A methionine in a loop lies at the heart of this site on a Clostridia amino acid-binding protein, with acidic residues just before it and a hydrophobic stretch just after. The binder is a nanobody. Every binding effect described here, like every structure, is predicted by computation rather than measured.

Target sequence: MNIKVLKDRYSICRLESEDMVPLWVDTKNFISITRTEDELSIVCIDKNIPNEIKSEKGWRVLKVEGPLDFSLIGILSEISGILAKEKISIFVVSTFDTDYILVKEENFEKSIKVLSDNNINII

Starting nanobody: QVQLVESGGGLVQPGGSLRLSCAASGFTYDNYEDTWVRQAPGKGPEWIATIMRSGKLLYADSTKGRFTISRDNAKNTLYLQMTSLKPEDTALYYCARQAQDLETGEDTLYRGPGTQVTVSS

In silico complex, binder last:
């Protein structure tokens, strides 16, 4: 199993469910926009985010690479279990093709080490 | 029918000030979000400031403290007050409005053609 580290830093922004997707959000890099009846949640590159917006800054993004097909079971469970043993909090975005796992910058080096120690290839 | 037209750009020396205006016409709904964006030659668009539907004001770090967004609803005009201008502020400045279309109920983005600001010593 290969994990690719995205080189940029990311933020998780919380807006109200009725808010429009803002023009200050970068759309040229990895982005996730989720609207529920309770919130508008945006994961985007940490660039030009107004200080007045409720956000959690300082995330690194771990992309799961390699073949994902319907027969694959427990990929996310394996990764999250390894990180949970080290008490590393995560934020997850699942897409049609794969999973993106976010870890705080202060936990990044430890995350990479424990994943590597559990035979996960970091690229 | 719906139109945004910017004015007030021009040539100014470093340290100077300008006030940009964006005249809005043809809008039949007042529930909208207004934004100033600039684009320097050879660069992508850069968000500057927003007045949210709630009235909350947001500013980009690059111009915070120097630029002020405001709106006069009676005159249907959006403003950008710029002070302490620097050569790196040279750009085409345009306004954008996100408004709910009364007939479709969809939010639509409108933008003007822009006004040129040149800061040169």
């Amino acid at each position: 199993m290969n994990i690719k580290v995205l080189k940029d830093r990311y933020s998780i922004c919380r807006l109200e469910s009725e808010d429009m997707v803002p023009l200050w959000v970068d759309t040229k890099n990895f982005i996730s926009i989720t609207r529920t009846e309770d919130e508008l949640s945006i994961v985007c590159i940490d660039k030009n985010i107004p200080n007045e917006i409720k956000s959690e800054k300082g995330w690194r993004v771990l992309k799961v690479e390699g073949p994902l097909d319907f027969s694959l079971i427990g990929i996310l469970s394996e990764i999250s279990g390894i990180l949970a043993k080290e008490k590393i909090s995560i934020f997850v975005v699942s897409t049609f093709d794969t999973d993106y796992i976010l870890v705080k910058e202060e936990n990044f080096e430890k995350s990479i080490k424990v994943l590597s120690d559990n035979n996960i290839n970091i690229i | 029918q719906v139109q945004l037209v910017e004015s007030g750009g021009g040539l100014v020396q470093p340290g100077g000030s300008l006030r940009l205006s964006c005249a809005a016409s043809g809008f039949t709904y007042d529930n909208y979000e207004d934004t100033w964006v600039r684009q320097a030659p050879g660069k992508g668009p850069e968000w500057i400031a927003t007045i949210m539907r709630s009235g909350k004001l947001l500013y980009a770090d690059s111009t915070k403290g120097r630029f002020t967004i405001s709106r006069d609803n009676a005159k249907n005009t959006l403003y950008l007050q710029m002070t302490s201008l620097k050569p790196e502020d040279t750009a085409l400045y345009y306004c954008a409005r996100q408004a709910q279309d009364l007939e479709t109920g969809e939010d639509t983005l409108y933008r003007g053609p822009g006004t040129q600001v040149t800061v040169s010593s």

Numbering runs sequentially along each chain. Changes are always in the binder, and each is made to the working design, the best so far.

## Tyrosine at 98

Q98 in CDR3 rests against that methionine, target M20. What does Q98Y do?

It is predicted to be harmful. No reliable binding pose emerges, possibly because the ring is too bulky here.

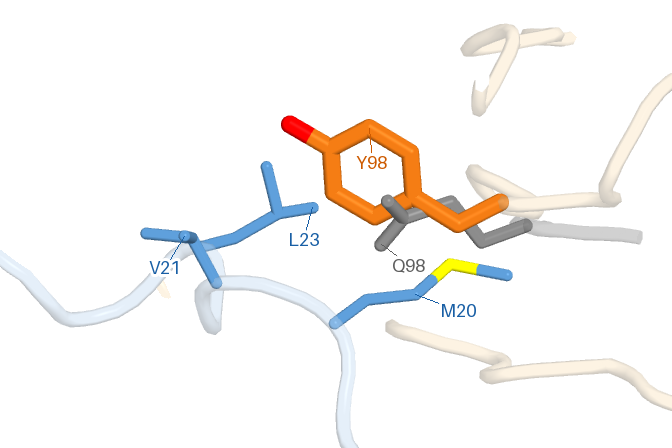
Q98Y, with the old side chain gray, the new one orange, and target M20, V21 and L23 blue. Each close-up shows one of several predicted models, with close polar atoms joined by dashes; a bond that most other predictions lack is treated as absent in the text.

## Positions 52 and 107

Binder M52 grazes target D19, while D107 lies against target M20. How does M52K+D107L fare?

The predicted effect is negative. The complex becomes uncertain, and neither change can be blamed separately.

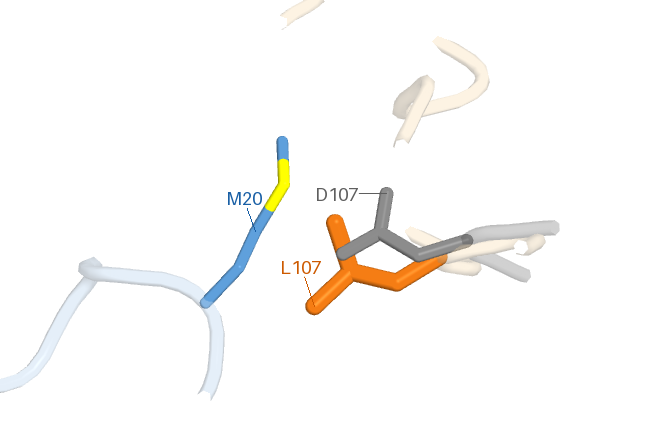
D107L beside target M20.

## Positions 56 and 57

In CDR2, K56 leans on target E52 and hydrogen-bonds to its backbone, while L57 only brushes it. What follows from K56H+L57K?

The pair is computed to be unfavorable, with no dependable pose. Histidine may be unable to reproduce lysine's backbone bond.

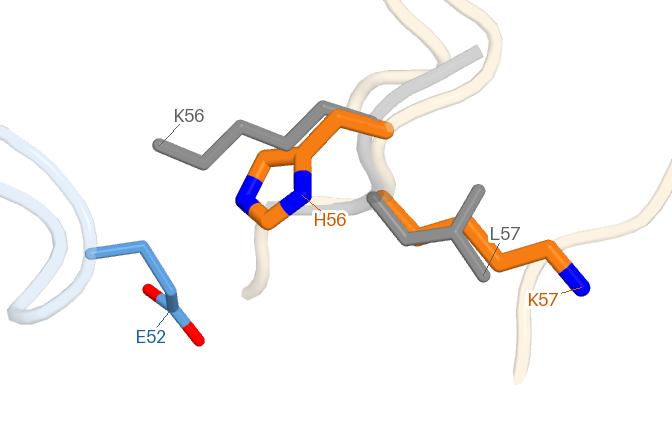
K56H+L57K, overlaid on the earlier design's pose, near target E52.

## Positions 59 and 107

Binder Y59 skims target E52, and D107 contacts target M20. Does Y59W+D107N matter?

It is predicted to be harmless, and the working design stays. W59 hardly reaches target P50 and E52, N107 loosens on M20, and binder L58 leaves E52. Those weakened contacts may contribute little.

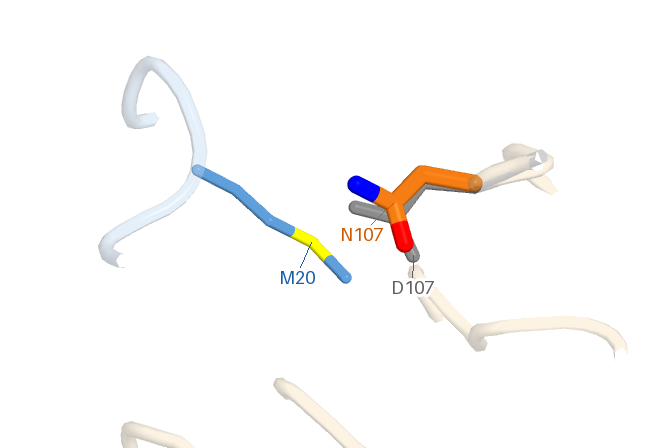
D107N beside target M20.

## Phenylalanine at 98

What if Q98F replaces the glutamine on target M20 with a ring lacking tyrosine's hydroxyl?

The predicted effect is negative, and no clear pose forms. Both rings fare worse, suggesting that the trouble is bulk or loss of the amide.

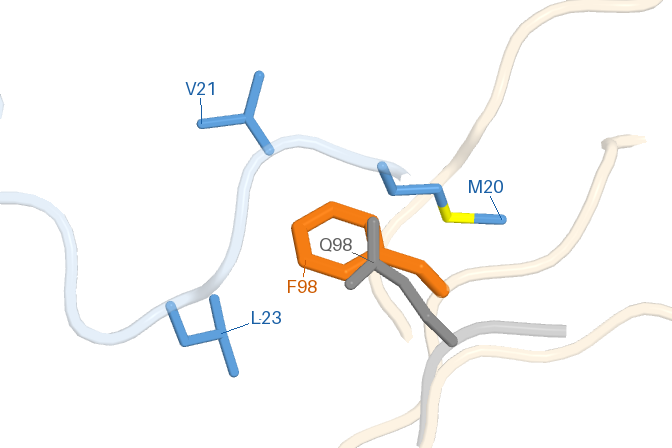
Q98F near target M20, V21 and L23.

## Positions 98 and 109

In CDR3, Q98 meets target M20 and L109 meets target L23. What comes of Q98L+L109D?

This design is computed to be unfavorable and cannot be placed with confidence. Putting a charge against leucine is plausibly costly, though losing the amide may also count.

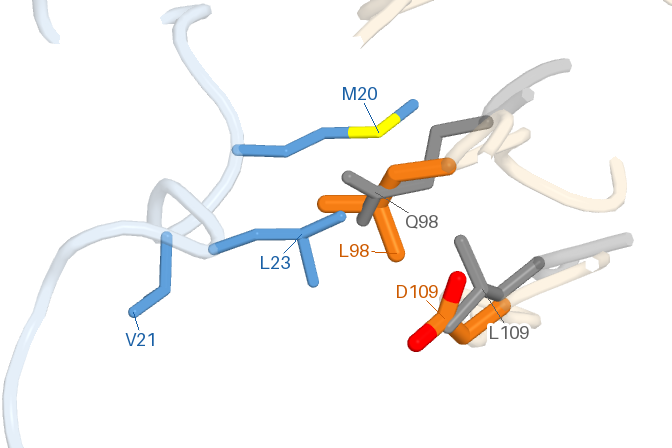
Q98L+L109D near target M20, V21 and L23.

## Positions 35 and 107

T35 in CDR1 sits against target L23, and D107 against target M20. How does the more hydrophobic T35F+D107I compare?

It is predicted to be harmful. The pose is unresolved; phenylalanine may crowd L23, but its effect is not isolated.

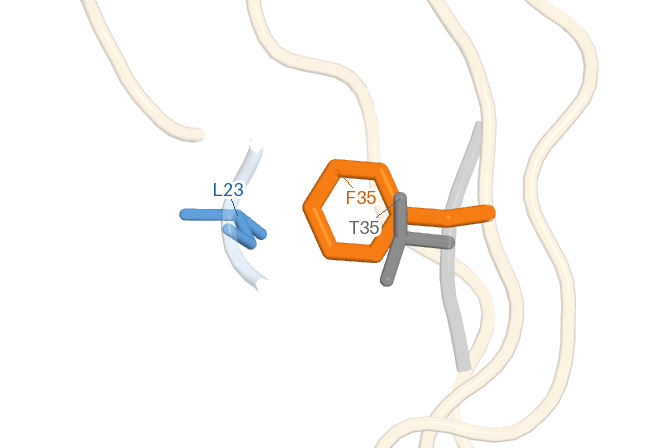
T35F beside target L23.

## Positions 58 and 107

Binder L58 covers target P50, E52 and I53, while D107 touches target M20. What does L58V+D107E do?

The predicted effect is positive, and both changes are carried forward. V58 keeps P50 and I53, and binder M52 gains I53. E107 holds M20 and forms a salt bridge with target R35, probably thanks to its extra methylene. Either change could supply the benefit.

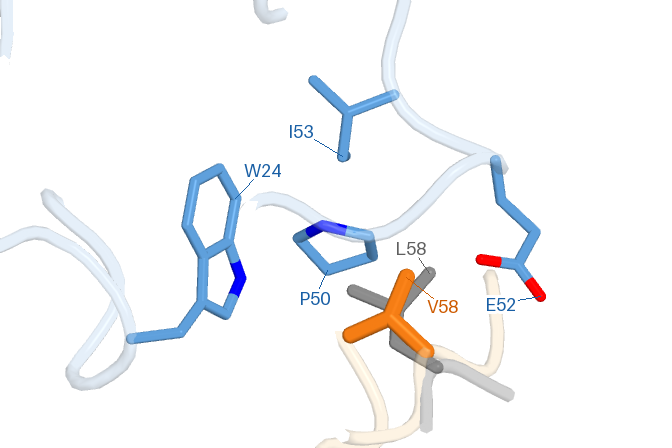
L58V among target W24, P50, E52 and I53.

## Glycine at 53

R53 in CDR2 now lies against target E18. What happens when R53G removes its side chain?

The change is computed to be strongly favorable and joins the working design. The G53 backbone hydrogen-bonds to target D19. Elsewhere in the binder, N31 bonds to the backbone of target E18, M52 meets target W24, and S54 meets target E16. Although arginine's charge suits this acidic loop, glycine's small size and flexibility seem to allow a closer fit.

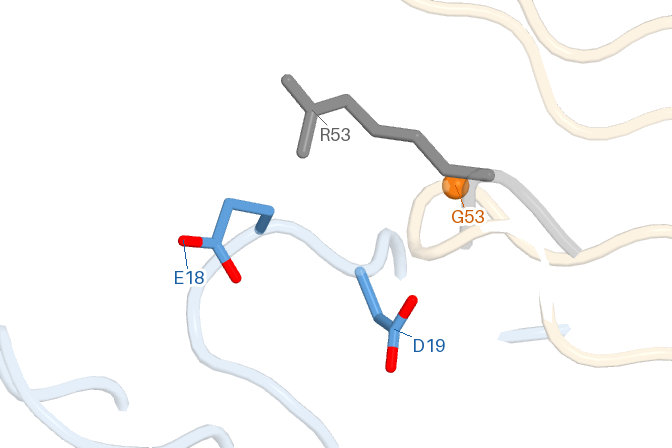
R53G near target E18 and D19.

## Positions 57 and 109

Binder L57 grazes target E52, and L109 presses on target L23. What is the effect of trimming both with L57G+L109V?

It is predicted to be very harmful. Both positions keep their contacts, but binder T35 loses L23, and M52 loses target L15 and W24. The leucines may help position their neighbors.

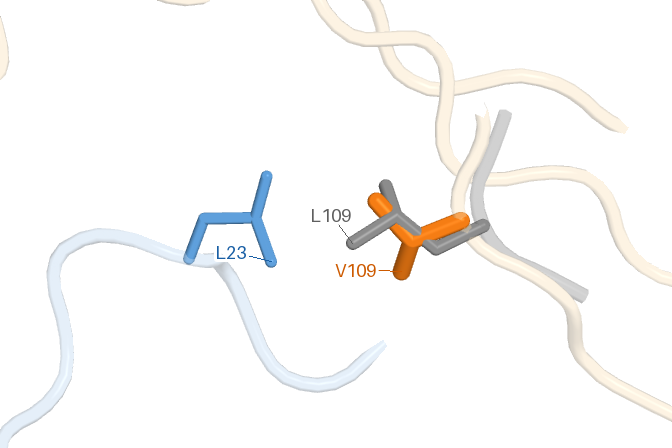
L109V beside target L23.

## Positions 59 and 98

Binder Y59 lightly touches target P50 and E52, while Q98 rests on target M20. How does Y59N+Q98P fare?

The predicted effect is strongly negative. N59 remains peripheral, P98 contacts target M20 and L23, and binder M52 loses target W24. These shifts hardly explain so large a drop; proline may distort CDR3.

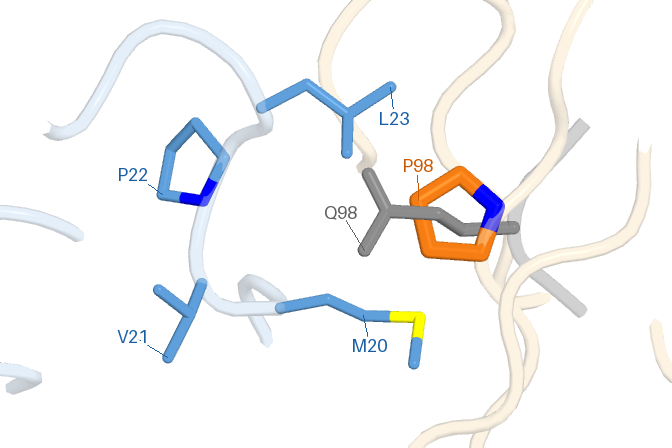
Q98P near target M20, V21, P22 and L23.

## Positions 33 and 107

E33 in CDR1 brushes target M20 and P22, and E107 lies on M20. What if E33Q+E107Q neutralizes both?

The pair is predicted to be helpful and is kept. Q33 settles against M20 and hydrogen-bonds to its backbone, while Q107 maintains its contact. Binder V58 gains target E52, though M52 loses target W24 and I53. Unlike a carboxylate, an amide can donate a hydrogen bond, and less negative charge probably suits the acidic loop.

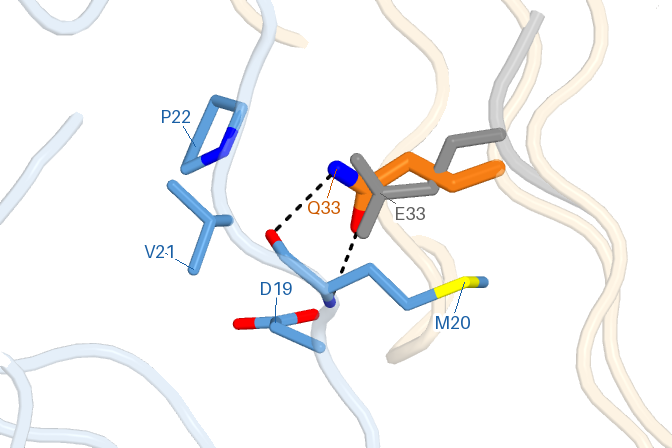
E33Q near target D19, M20, V21 and P22.

## Positions 33 and 98

Binder Q33 bonds to the backbone of target M20. Q98 now bonds to that of target V21 and touches target M20 and L23. What does Q33N+Q98P do?

It is computed to be highly unfavorable, leaving no trustworthy pose. Both bonds may be lost, since asparagine is shorter and proline has no donor.

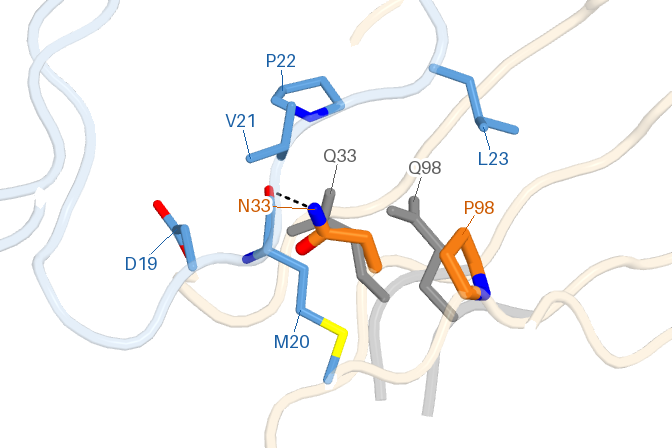
Q33N+Q98P along target D19 through L23.

## Aspartate at 32

Binder Y32 scarcely touches target M20. Does Y32D matter?

The predicted effect is negative. D32 stays marginal, but binder N31 loses its bond to target E18, and V58 leaves target E52. The ring may support CDR1, or the new charge may repel the acidic loop.

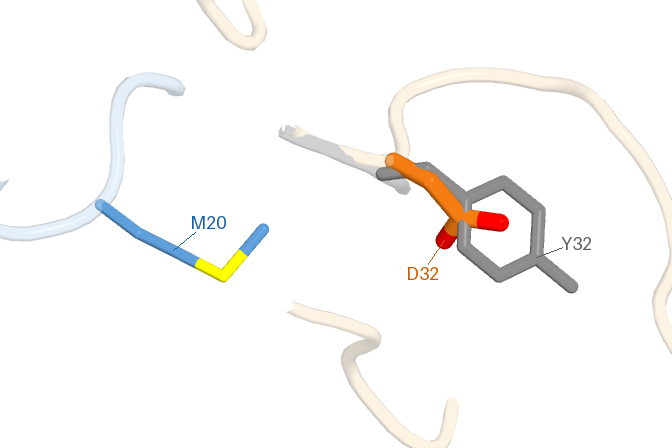
Y32D near target M20.

## Positions 31 and 107

Binder N31 bonds to the backbone of target E18, and Q107 contacts target M20. How does N31H+Q107Y compare?

It is computed to be neutral and is not adopted. H31 preserves the bond and also rests against E18, while Y107 stays on M20. Both positions apparently have room for a ring.

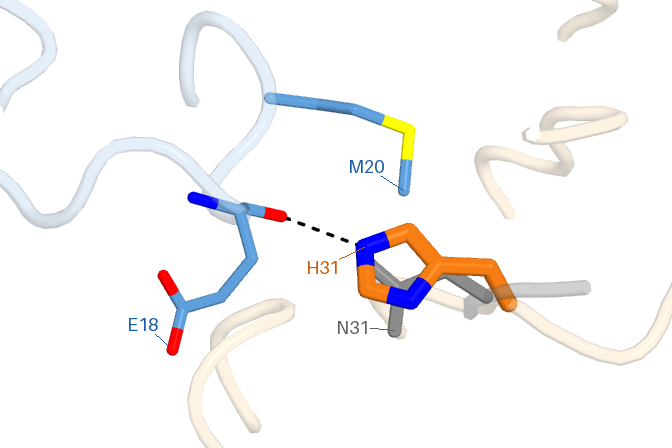
N31H near target E18 and M20.

## Positions 31 and 98

Binder N31 and Q98 bond to the target backbone at E18 and V21, respectively. What follows from N31R+Q98F?

The pair is predicted to be harmful. R31 touches E18 and F98 touches target M20 and L23, but both hydrogen bonds disappear. Contact alone seems a poor substitute.

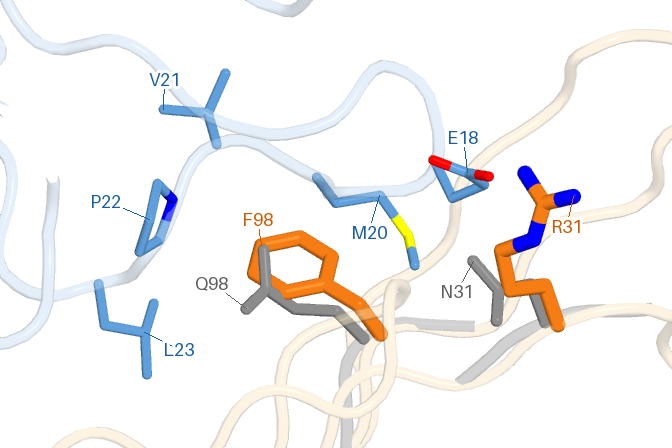
N31R+Q98F near target E18, M20, V21 and L23.

## Positions 58 and 109

Binder V58 covers target P50, E52 and I53, and L109 meets target L23. What comes of V58Y+L109A?

The predicted effect is strongly negative. Y58 keeps those partners, but A109 has no stable contact. Binder D61 gains a bond to target N51, while N31, G53 and S54 lose contacts with the acidic loop. The binder may tilt as one side grows and the other shrinks.

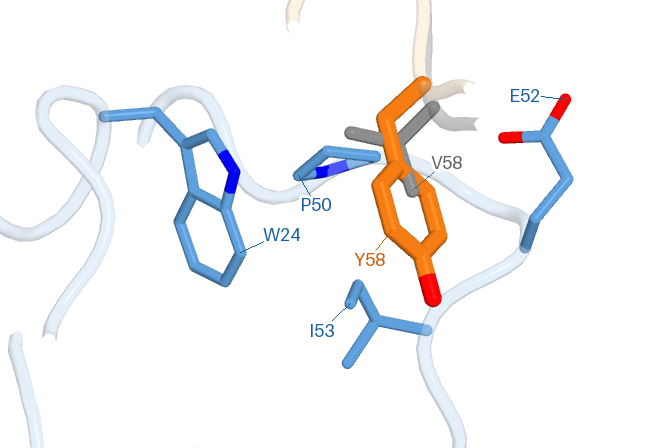
V58Y among target W24, P50, E52 and I53.

## Positions 33 and 54

Binder Q33 holds target M20, while S54 touches target E16 and hydrogen-bonds to target D19. What does Q33Y+S54K do?

It is predicted to be harmless, and the working design stands. Y33 touches and bonds to both D19 and M20, binder Q98 bonds to the backbone of target L23, and M52 trades D19 for target I53. However, K54 only grazes target E18, and binder N31 and G53 lose their bonds. Gains and losses appear to cancel.

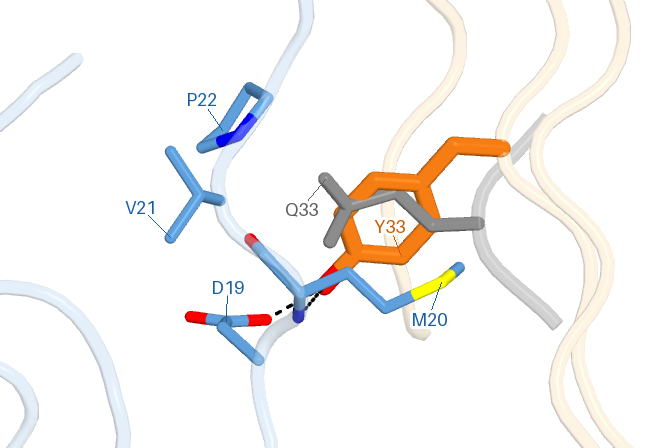
Q33Y near target D19, M20, V21 and P22.

## What this target wants

The best design carries E33Q+R53G+L58V+D107Q and is predicted to bind far better than the start.

Its sequence: QVQLVESGGGLVQPGGSLRLSCAASGFTYDNYQDTWVRQAPGKGPEWIATIMGSGKLVYADSTKGRFTISRDNAKNTLYLQMTSLKPEDTALYYCARQAQDLETGEQTLYRGPGTQVTVSS

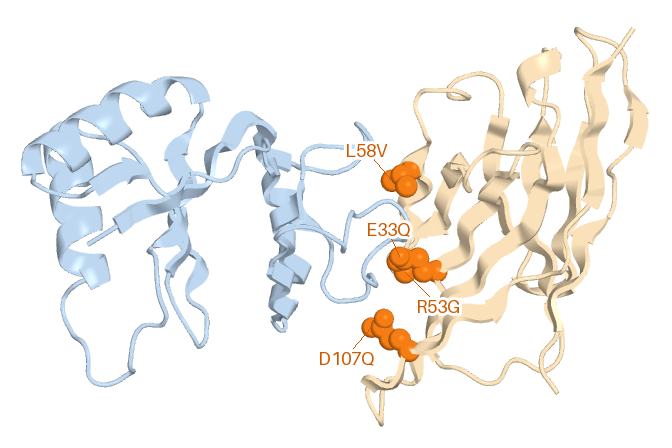
The whole final complex, with the target pale blue, the binder pale orange, and side chains that differ from the start as orange spheres.

The predictions favor uncharged hydrogen-bond partners along the target backbone from E18 to V21: binder N31, Q33 and especially Q98. Histidine at 31 and tyrosine at 33 are tolerated in paired changes that preserve each position's backbone bond, and position 107, on target M20, accepts several polar side chains. The clearest single gain is glycine at 53, which joins S54 in bonding to target D19.

On the hydrophobic surface, the predictions favor binder T35 and L109 against target L23, W47 against target W24 and P50, and a compact V58 against target P50 and I53. Binder K56 and K64 hold target E52 through a backbone bond and a salt bridge, respectively.

They disfavor aromatic rings at binder position 98, arginine at 53 and aspartate at 32. Proline at 98 and a smaller or charged residue at 109 also look costly, though that evidence comes only from paired changes.